# Tuning a minibinder against a bacterial 8-oxo-dGTP diphosphatase

The target is a bacterial 8-oxo-dGTP diphosphatase: MCADRTTIVVAALLCEQARLLICQRAPTGEFPNKWEFPGGKLEPGEDPQAALRRELFEELAILAEIGEEVWRTEHQYPGYPPVRLLFFAVRSYSGTVENRVFQQVRWTALPDLVSYDFLEADRPLVESLASGEMLLSECEKPQS

The starting minibinder has 63 residues: RIENPREIADAARYYIRNGKYKELYRLAKSSPEAVRITLDILAEKGSKKYRVIYFYLAETFVQ

A model of the two together, with the target as the first chain:
Amino acid sequence: MCADRTTIVVAALLCEQARLLICQRAPTGEFPNKWEFPGGKLEPGEDPQAALRRELFEELAILAEIGEEVWRTEHQYPGYPPVRLLFFAVRSYSGTVENRVFQQVRWTALPDLVSYDFLEADRPLVESLASGEMLLSECEKPQS
Amino acid sequence: RIENPREIADAARYYIRNGKYKELYRLAKSSPEAVRITLDILAEKGSKKYRVIYFYLAETFVQ
Repeated sequence: MCADRTTIVVAALLCEQARLLICQRAPTGEFPNKWEFPGGKLEPGEDPQAALRRELFEELAILAEIGEEVWRTEHQYPGYPPVRLLFFAVRSYSGTVENRVFQQVRWTALPDLVSYDFLEADRPLVESLASGEMLLSECEKPQS
Repeated sequence: RIENPREIADAARYYIRNGKYKELYRLAKSSPEAVRITLDILAEKGSKKYRVIYFYLAETFVQ
């Protein structure tokens, strides 16, 4: 039972008016002060979209409609099990974003993402979003 | 484990008041009675903020 321990993590690309919500990890604990997208690990029996909906409620106090998986990657940090990261667009959400767990959260224009010290596993996605190679239709919609 | 309805209600009120949404989620998940008590409390408050929390928990835990 110990031979294959890939951890599945889900994360949200939550966009409004061409800005993505990005989150800074606490100054203590694992990967201190690194930037990431909101999300977390699956709980037992949880499908990825349900996990992400729960994480956004717990971390940001919003009720989110989770869209399509738009990016995935695998990564292994030294001394940790392999991680499979699944990134989902967010179609819409209800509520006002409240930061309950992060050092800080910021709505960041796509070209500016490259100025933040993201987790290594997130950097290819960040570069693709910042360059415009990857497009998110949710970033193009007017906020009503 | 919280089984006493009064203790459940007290915990729910505390978590709602203080924005302890992870703890609130776990409380509501713990039993059908816990989610019912939590939803009743949220409905009493009537604010837009608590309406979002209400709908999240109802959609998640109530069939």

The site centers on a target helix carrying Arg53, Arg54, Phe57 and Glu58. Nearby strands contribute Leu63 and Ser94, while loops supply Glu43, Ala61, Glu98 and Arg100, among others. The binder meets this mix of hydrophobic and charged surface mainly with its second and fourth helices.

All structures and binding effects here are computed rather than measured. Each design makes one substitution in the parent sequence, meaning the best binder so far.

## 1. K48E

Binder Lys48, in helix 4, makes no lasting contact with the target. With K48E, the modelled complex seems more tightly bound, and the substitution is kept. Glu48 has no steady partner either, so direct contacts do not explain the gain.

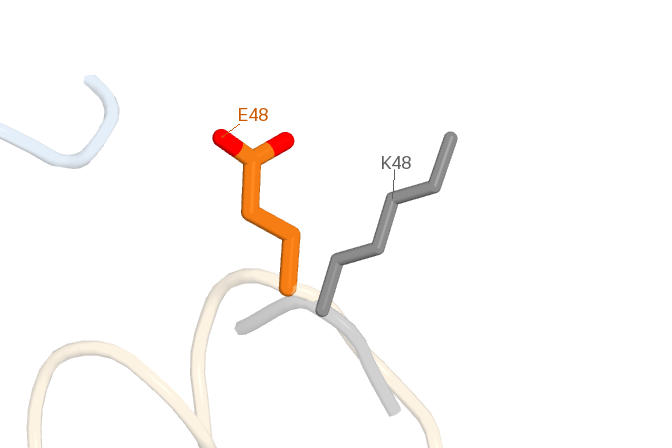
K48E, with the old side chain gray and the new one orange; target residues, blue in close-ups, are too distant to appear here. These views use one predicted model apiece and draw its polar contacts as dashes; the text counts only contacts that most of the models share.

## 2. Y56M

Binder Tyr56, in helix 4, rests against target Arg53, Phe57 and Leu63. For the Y56M variant, predicted affinity declines sharply. The model cannot place this binder with confidence, perhaps because a flexible methionine lacks the ring's broad packing face.

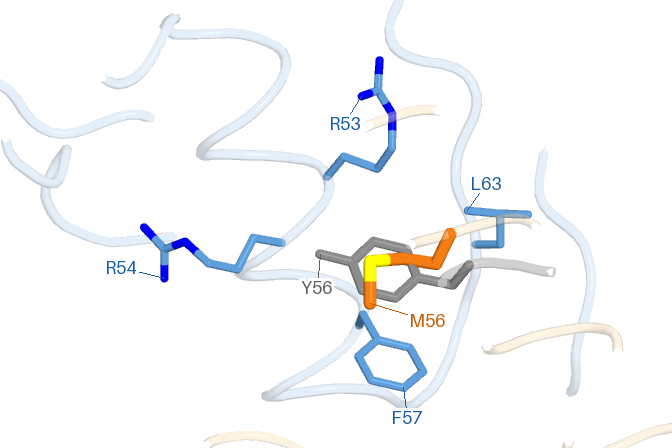
Y56M beside target Arg53, Arg54, Phe57 and Leu63.

## 3. G19A

Binder Gly19, in the loop before helix 2, forms a backbone hydrogen bond with target Arg100. Against the parent sequence, G19A loses on predicted affinity. Alanine keeps the bond and adds packing against Arg100, so the cost may lie in a backbone turn that glycine adopts more easily.

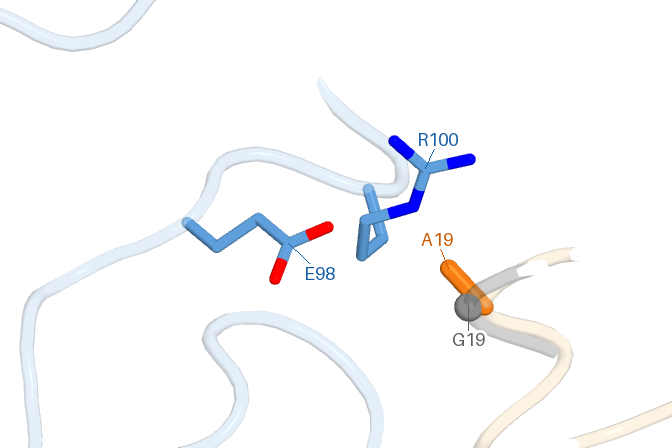
G19A with target Glu98 and Arg100.

## 4. Y56F

Y56F removes the hydroxyl from binder Tyr56, which touches target Arg53, Phe57 and Leu63. Per the model, this probably boosts affinity, and it joins K48E in the parent sequence. Phe56 retains those contacts and also reaches target Arg54. A purely hydrophobic ring may settle better among the nonpolar side chains and the arginines' hydrocarbon stems.

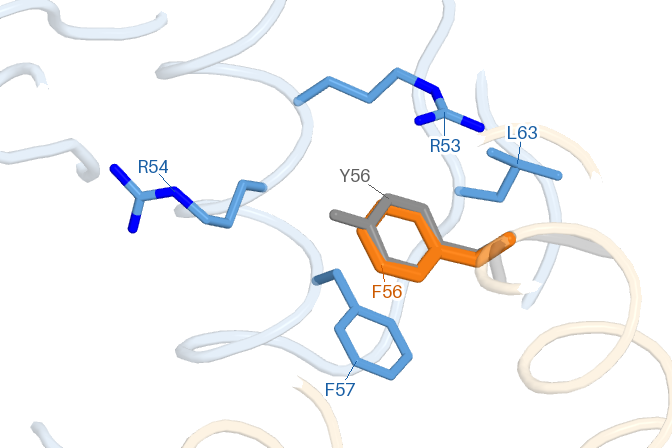
Y56F among target Arg53, Arg54, Phe57 and Leu63.

## 5. T60V

Binder Thr60, in helix 4, hydrogen-bonds to target Arg53. With T60V, the modelled complex seems far more loosely bound. Valine has a similar shape but no hydroxyl, and it keeps no stable target contact, suggesting that the hydrogen bond matters.

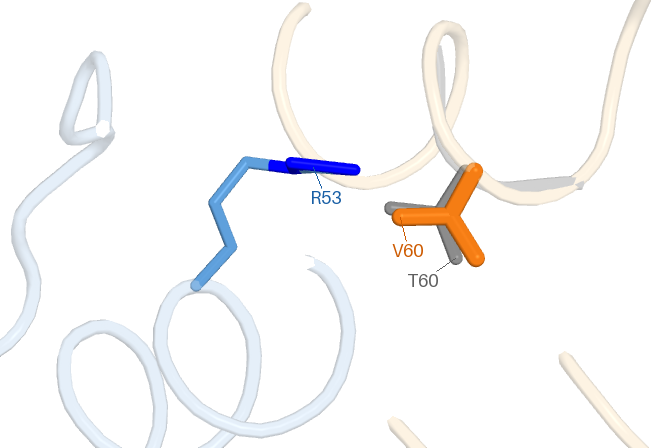
T60V next to target Arg53.

## 6. I53K

Binder Ile53, in helix 4, lies against target Phe57. For I53K, computed affinity drops steeply. Lysine still touches Phe57 and gains a salt bridge to target Glu98, but binder Lys49 loses its own bridge to Glu98, and binder Arg26 loses one to target Glu58. The added charge may disrupt existing pairings.

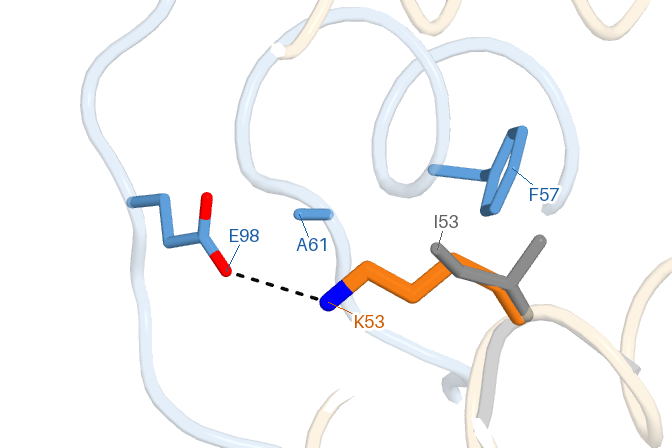
I53K with target Phe57, Ala61 and Glu98.

## 7. E59D

Binder Glu59, in helix 4, forms a salt bridge with target Arg53. E59D roughly ties with the parent sequence on predicted affinity and is not adopted. The shorter aspartate loses the bridge and only grazes target Leu63, so this charge pair appears dispensable.

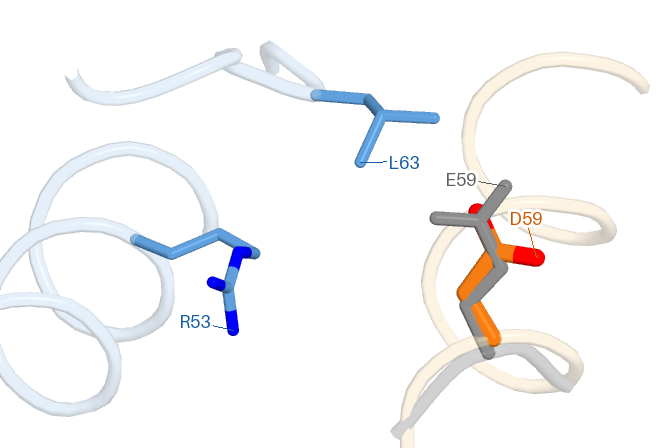
E59D near target Arg53 and Leu63.

## 8. R26N

Binder Arg26, in helix 2, pairs with target Glu43 and Glu58 while sitting near the positive charge of target Arg54. Per the model, R26N probably lowers affinity greatly. No reliable binding arrangement emerges. Neutral asparagine would ease the repulsion, but losing the salt bridges likely costs more.

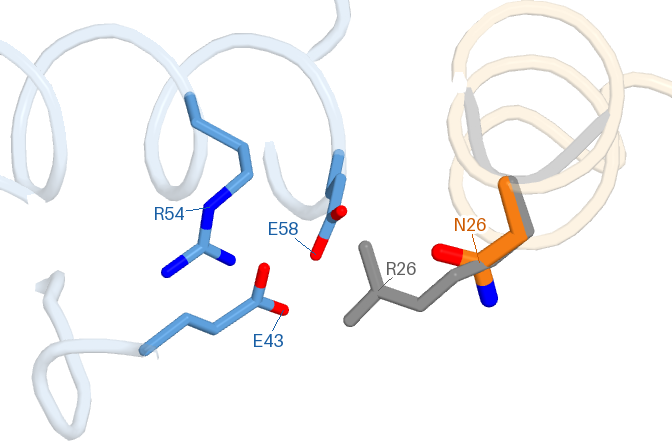
R26N overlaid on the parent's pose, with target Glu43, Arg54 and Glu58.

## 9. F56W

Binder Phe56 nestles among target Arg53, Arg54, Phe57 and Leu63. With F56W, the complex is predicted to be much more loosely bound. The binder's placement becomes uncertain. Tryptophan is also aromatic, but its double ring may be too bulky here.

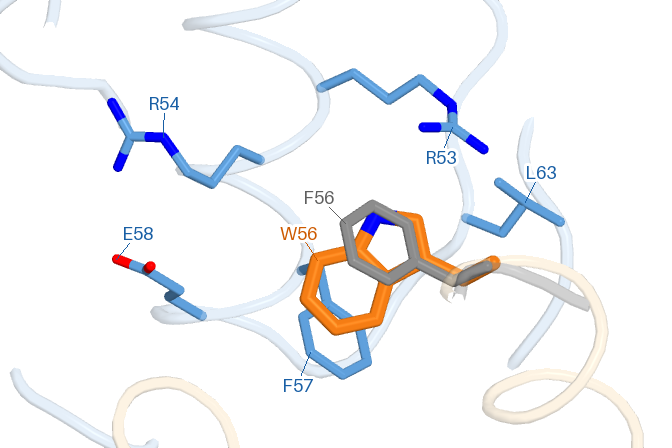
F56W overlaid on the parent's pose, with target Arg53, Arg54, Phe57, Glu58 and Leu63.

## 10. G19D

G19D puts an acid at binder Gly19, whose backbone bonds to target Arg100. Predicted affinity declines. That bond survives, but no salt bridge forms. Binder Asn18 also loses its bond to Arg100, and binder Tyr21 loses its packing with target Glu58 and its bond to target Glu98. As with alanine, a side chain may strain the loop.

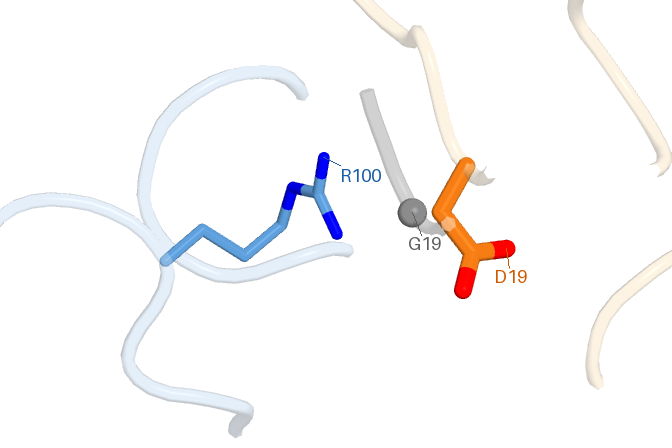
G19D beside target Arg100.

## 11. Y21V

Binder Tyr21, in helix 2, spans target Phe57, Glu58, Ala61, Glu98 and Arg100, and hydrogen-bonds to Glu98. Against the parent sequence, Y21V loses heavily on computed affinity. The model finds no convincing fit, plausibly because valine can neither cover that surface nor supply the bond.

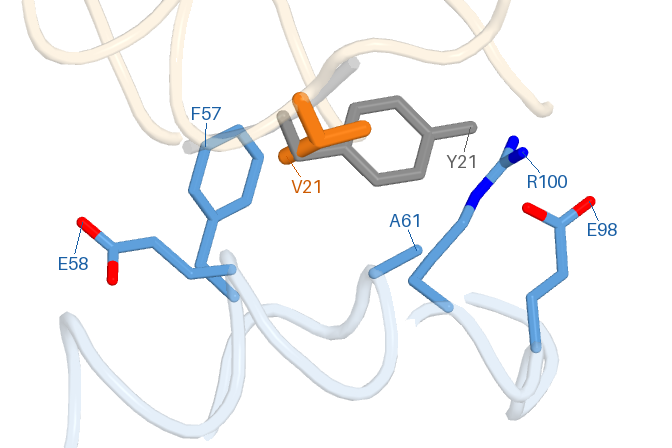
Y21V among target Phe57, Glu58, Ala61, Glu98 and Arg100.

## 12. K49Y

Binder Lys49, in helix 4, makes a salt bridge with target Glu98. The model suggests that K49Y lowers affinity by a wide margin. The resulting geometry is unreliable, but a neutral ring is presumably a poor replacement for a flexible positive charge beside this glutamate.

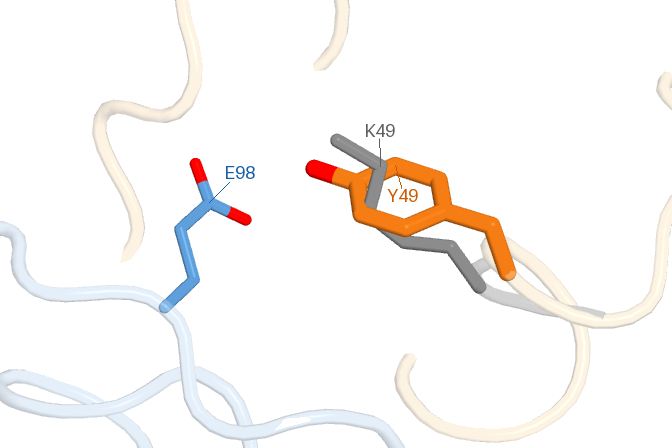
K49Y overlaid on the parent's pose, with target Glu98.

## 13. F56V

F56V shrinks the binder side chain that contacts target Arg53, Arg54, Phe57 and Leu63. The modelled complex seems far more loosely bound, with no well-defined arrangement. Valine is probably too short to fill the space. Together, the variants here point to a single nonpolar ring as the best fit.

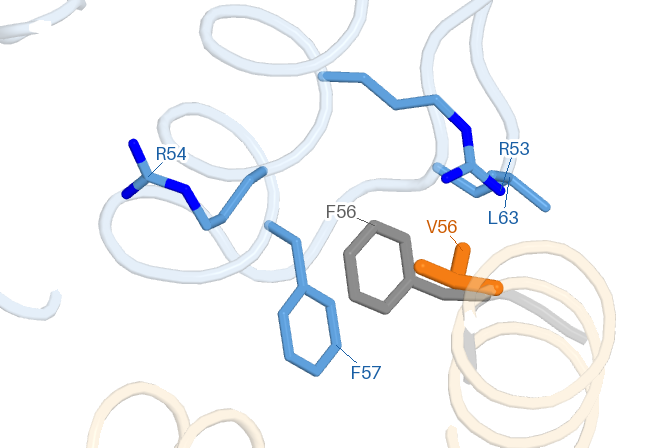
F56V overlaid on the parent's pose, with target Arg53, Arg54, Phe57 and Leu63.

## 14. K22M

Binder Lys22, in helix 2, leans on target Glu58. For K22M, expected affinity falls sharply, and the model is unsure where the binder sits. Methionine is similarly slender but uncharged, so lysine's attraction to the glutamate may matter even without a salt bridge.

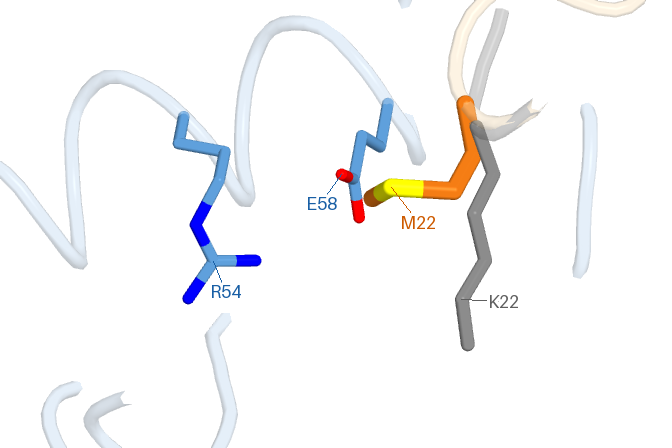
K22M overlaid on the parent's pose, with target Arg54 and Glu58.

## 15. Y21R

Binder Tyr21 covers the patch around target Phe57 and bonds to target Glu98. Y21R trails the parent sequence badly on predicted affinity. Arginine still touches target Phe57 and Ala61 but brings its charge close to target Arg100. Repulsion may explain why binder Asn18 lets go of Arg100 and binder Arg26 loses its bridge to target Glu43.

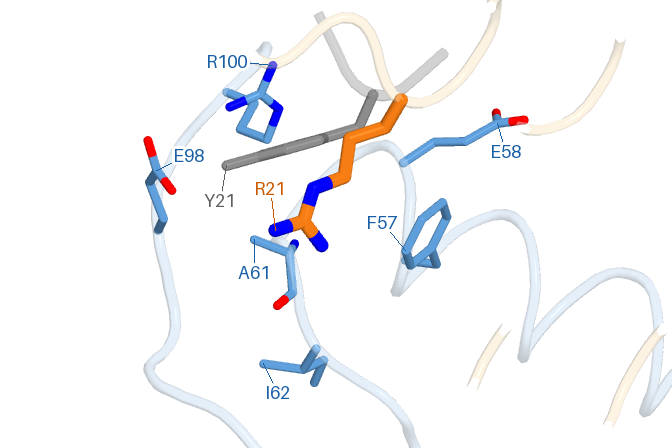
Y21R with target Phe57, Glu58, Ala61, Ile62, Glu98 and Arg100.

## 16. Y25N

Binder Tyr25, in helix 2, lies against target Arg54. Per the model, Y25N probably lowers affinity. Asparagine instead touches target Phe57 and hydrogen-bonds to target Glu58. These gains apparently cannot offset the missing ring and the losses nearby, including the links from binder Tyr21 to target Glu98 and from binder Arg26 to target Glu43.

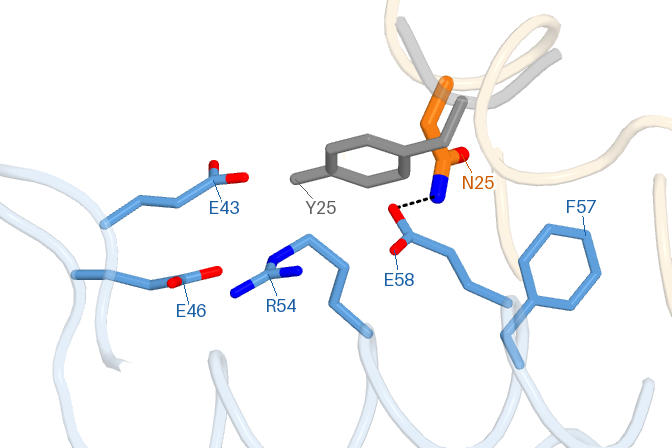
Y25N with target Glu43, Glu46, Arg54, Phe57 and Glu58.

## 17. F55A

Binder Phe55, in helix 4, only brushes target Leu63. With F55A, the modelled complex seems more tightly bound, and the substitution is kept. Alanine touches Leu63 just as lightly, so contacts do not account for the gain. Its strong preference for helices is one possible reason.

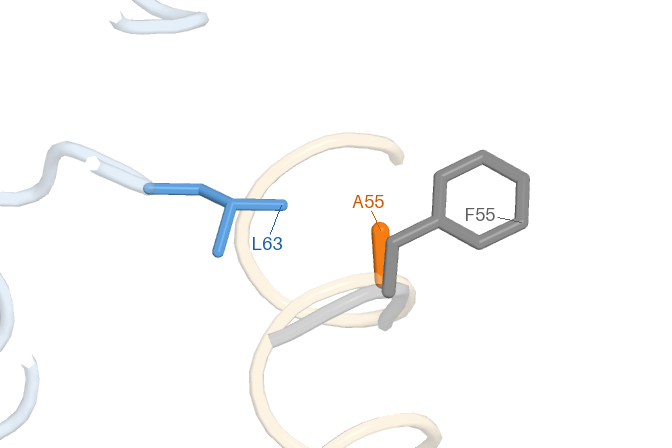
F55A near target Leu63.

## What this target wants

The best design combines K48E, F55A and Y56F, and is predicted to bind far better than the start: RIENPREIADAARYYIRNGKYKELYRLAKSSPEAVRITLDILAEKGSEKYRVIYAFLAETFVQ

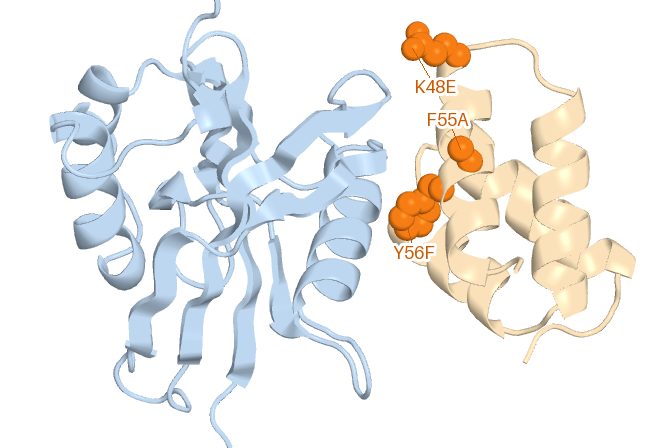
The final complex, with the target pale blue, the binder pale orange and the side chains changed from the start as orange spheres.

The predictions favor two aromatic anchors on the binder, both touching target Phe57. Position 56 does best with phenylalanine, ahead of tyrosine and far ahead of methionine, valine or tryptophan. Position 21 favors tyrosine, which combines broad packing with a hydrogen bond to target Glu98. Hydrophobic Ile53 and aromatic Tyr25 extend the binder's packing surface.

Around that core, the model prefers positive side chains at binder positions 22, 26 and 49, facing the target's glutamates. It also favors threonine's hydroxyl at position 60 for target Arg53, and glycine in the loop at position 19. There is more freedom at the binder's periphery, where Glu48 and Ala55 help without adding contacts and position 59 accepts either acid.

The predictions argue against resizing the anchors, neutralizing those positive charges, or adding new ones at binder positions 21 and 53. A new contact is best judged alongside whatever its neighbors lose.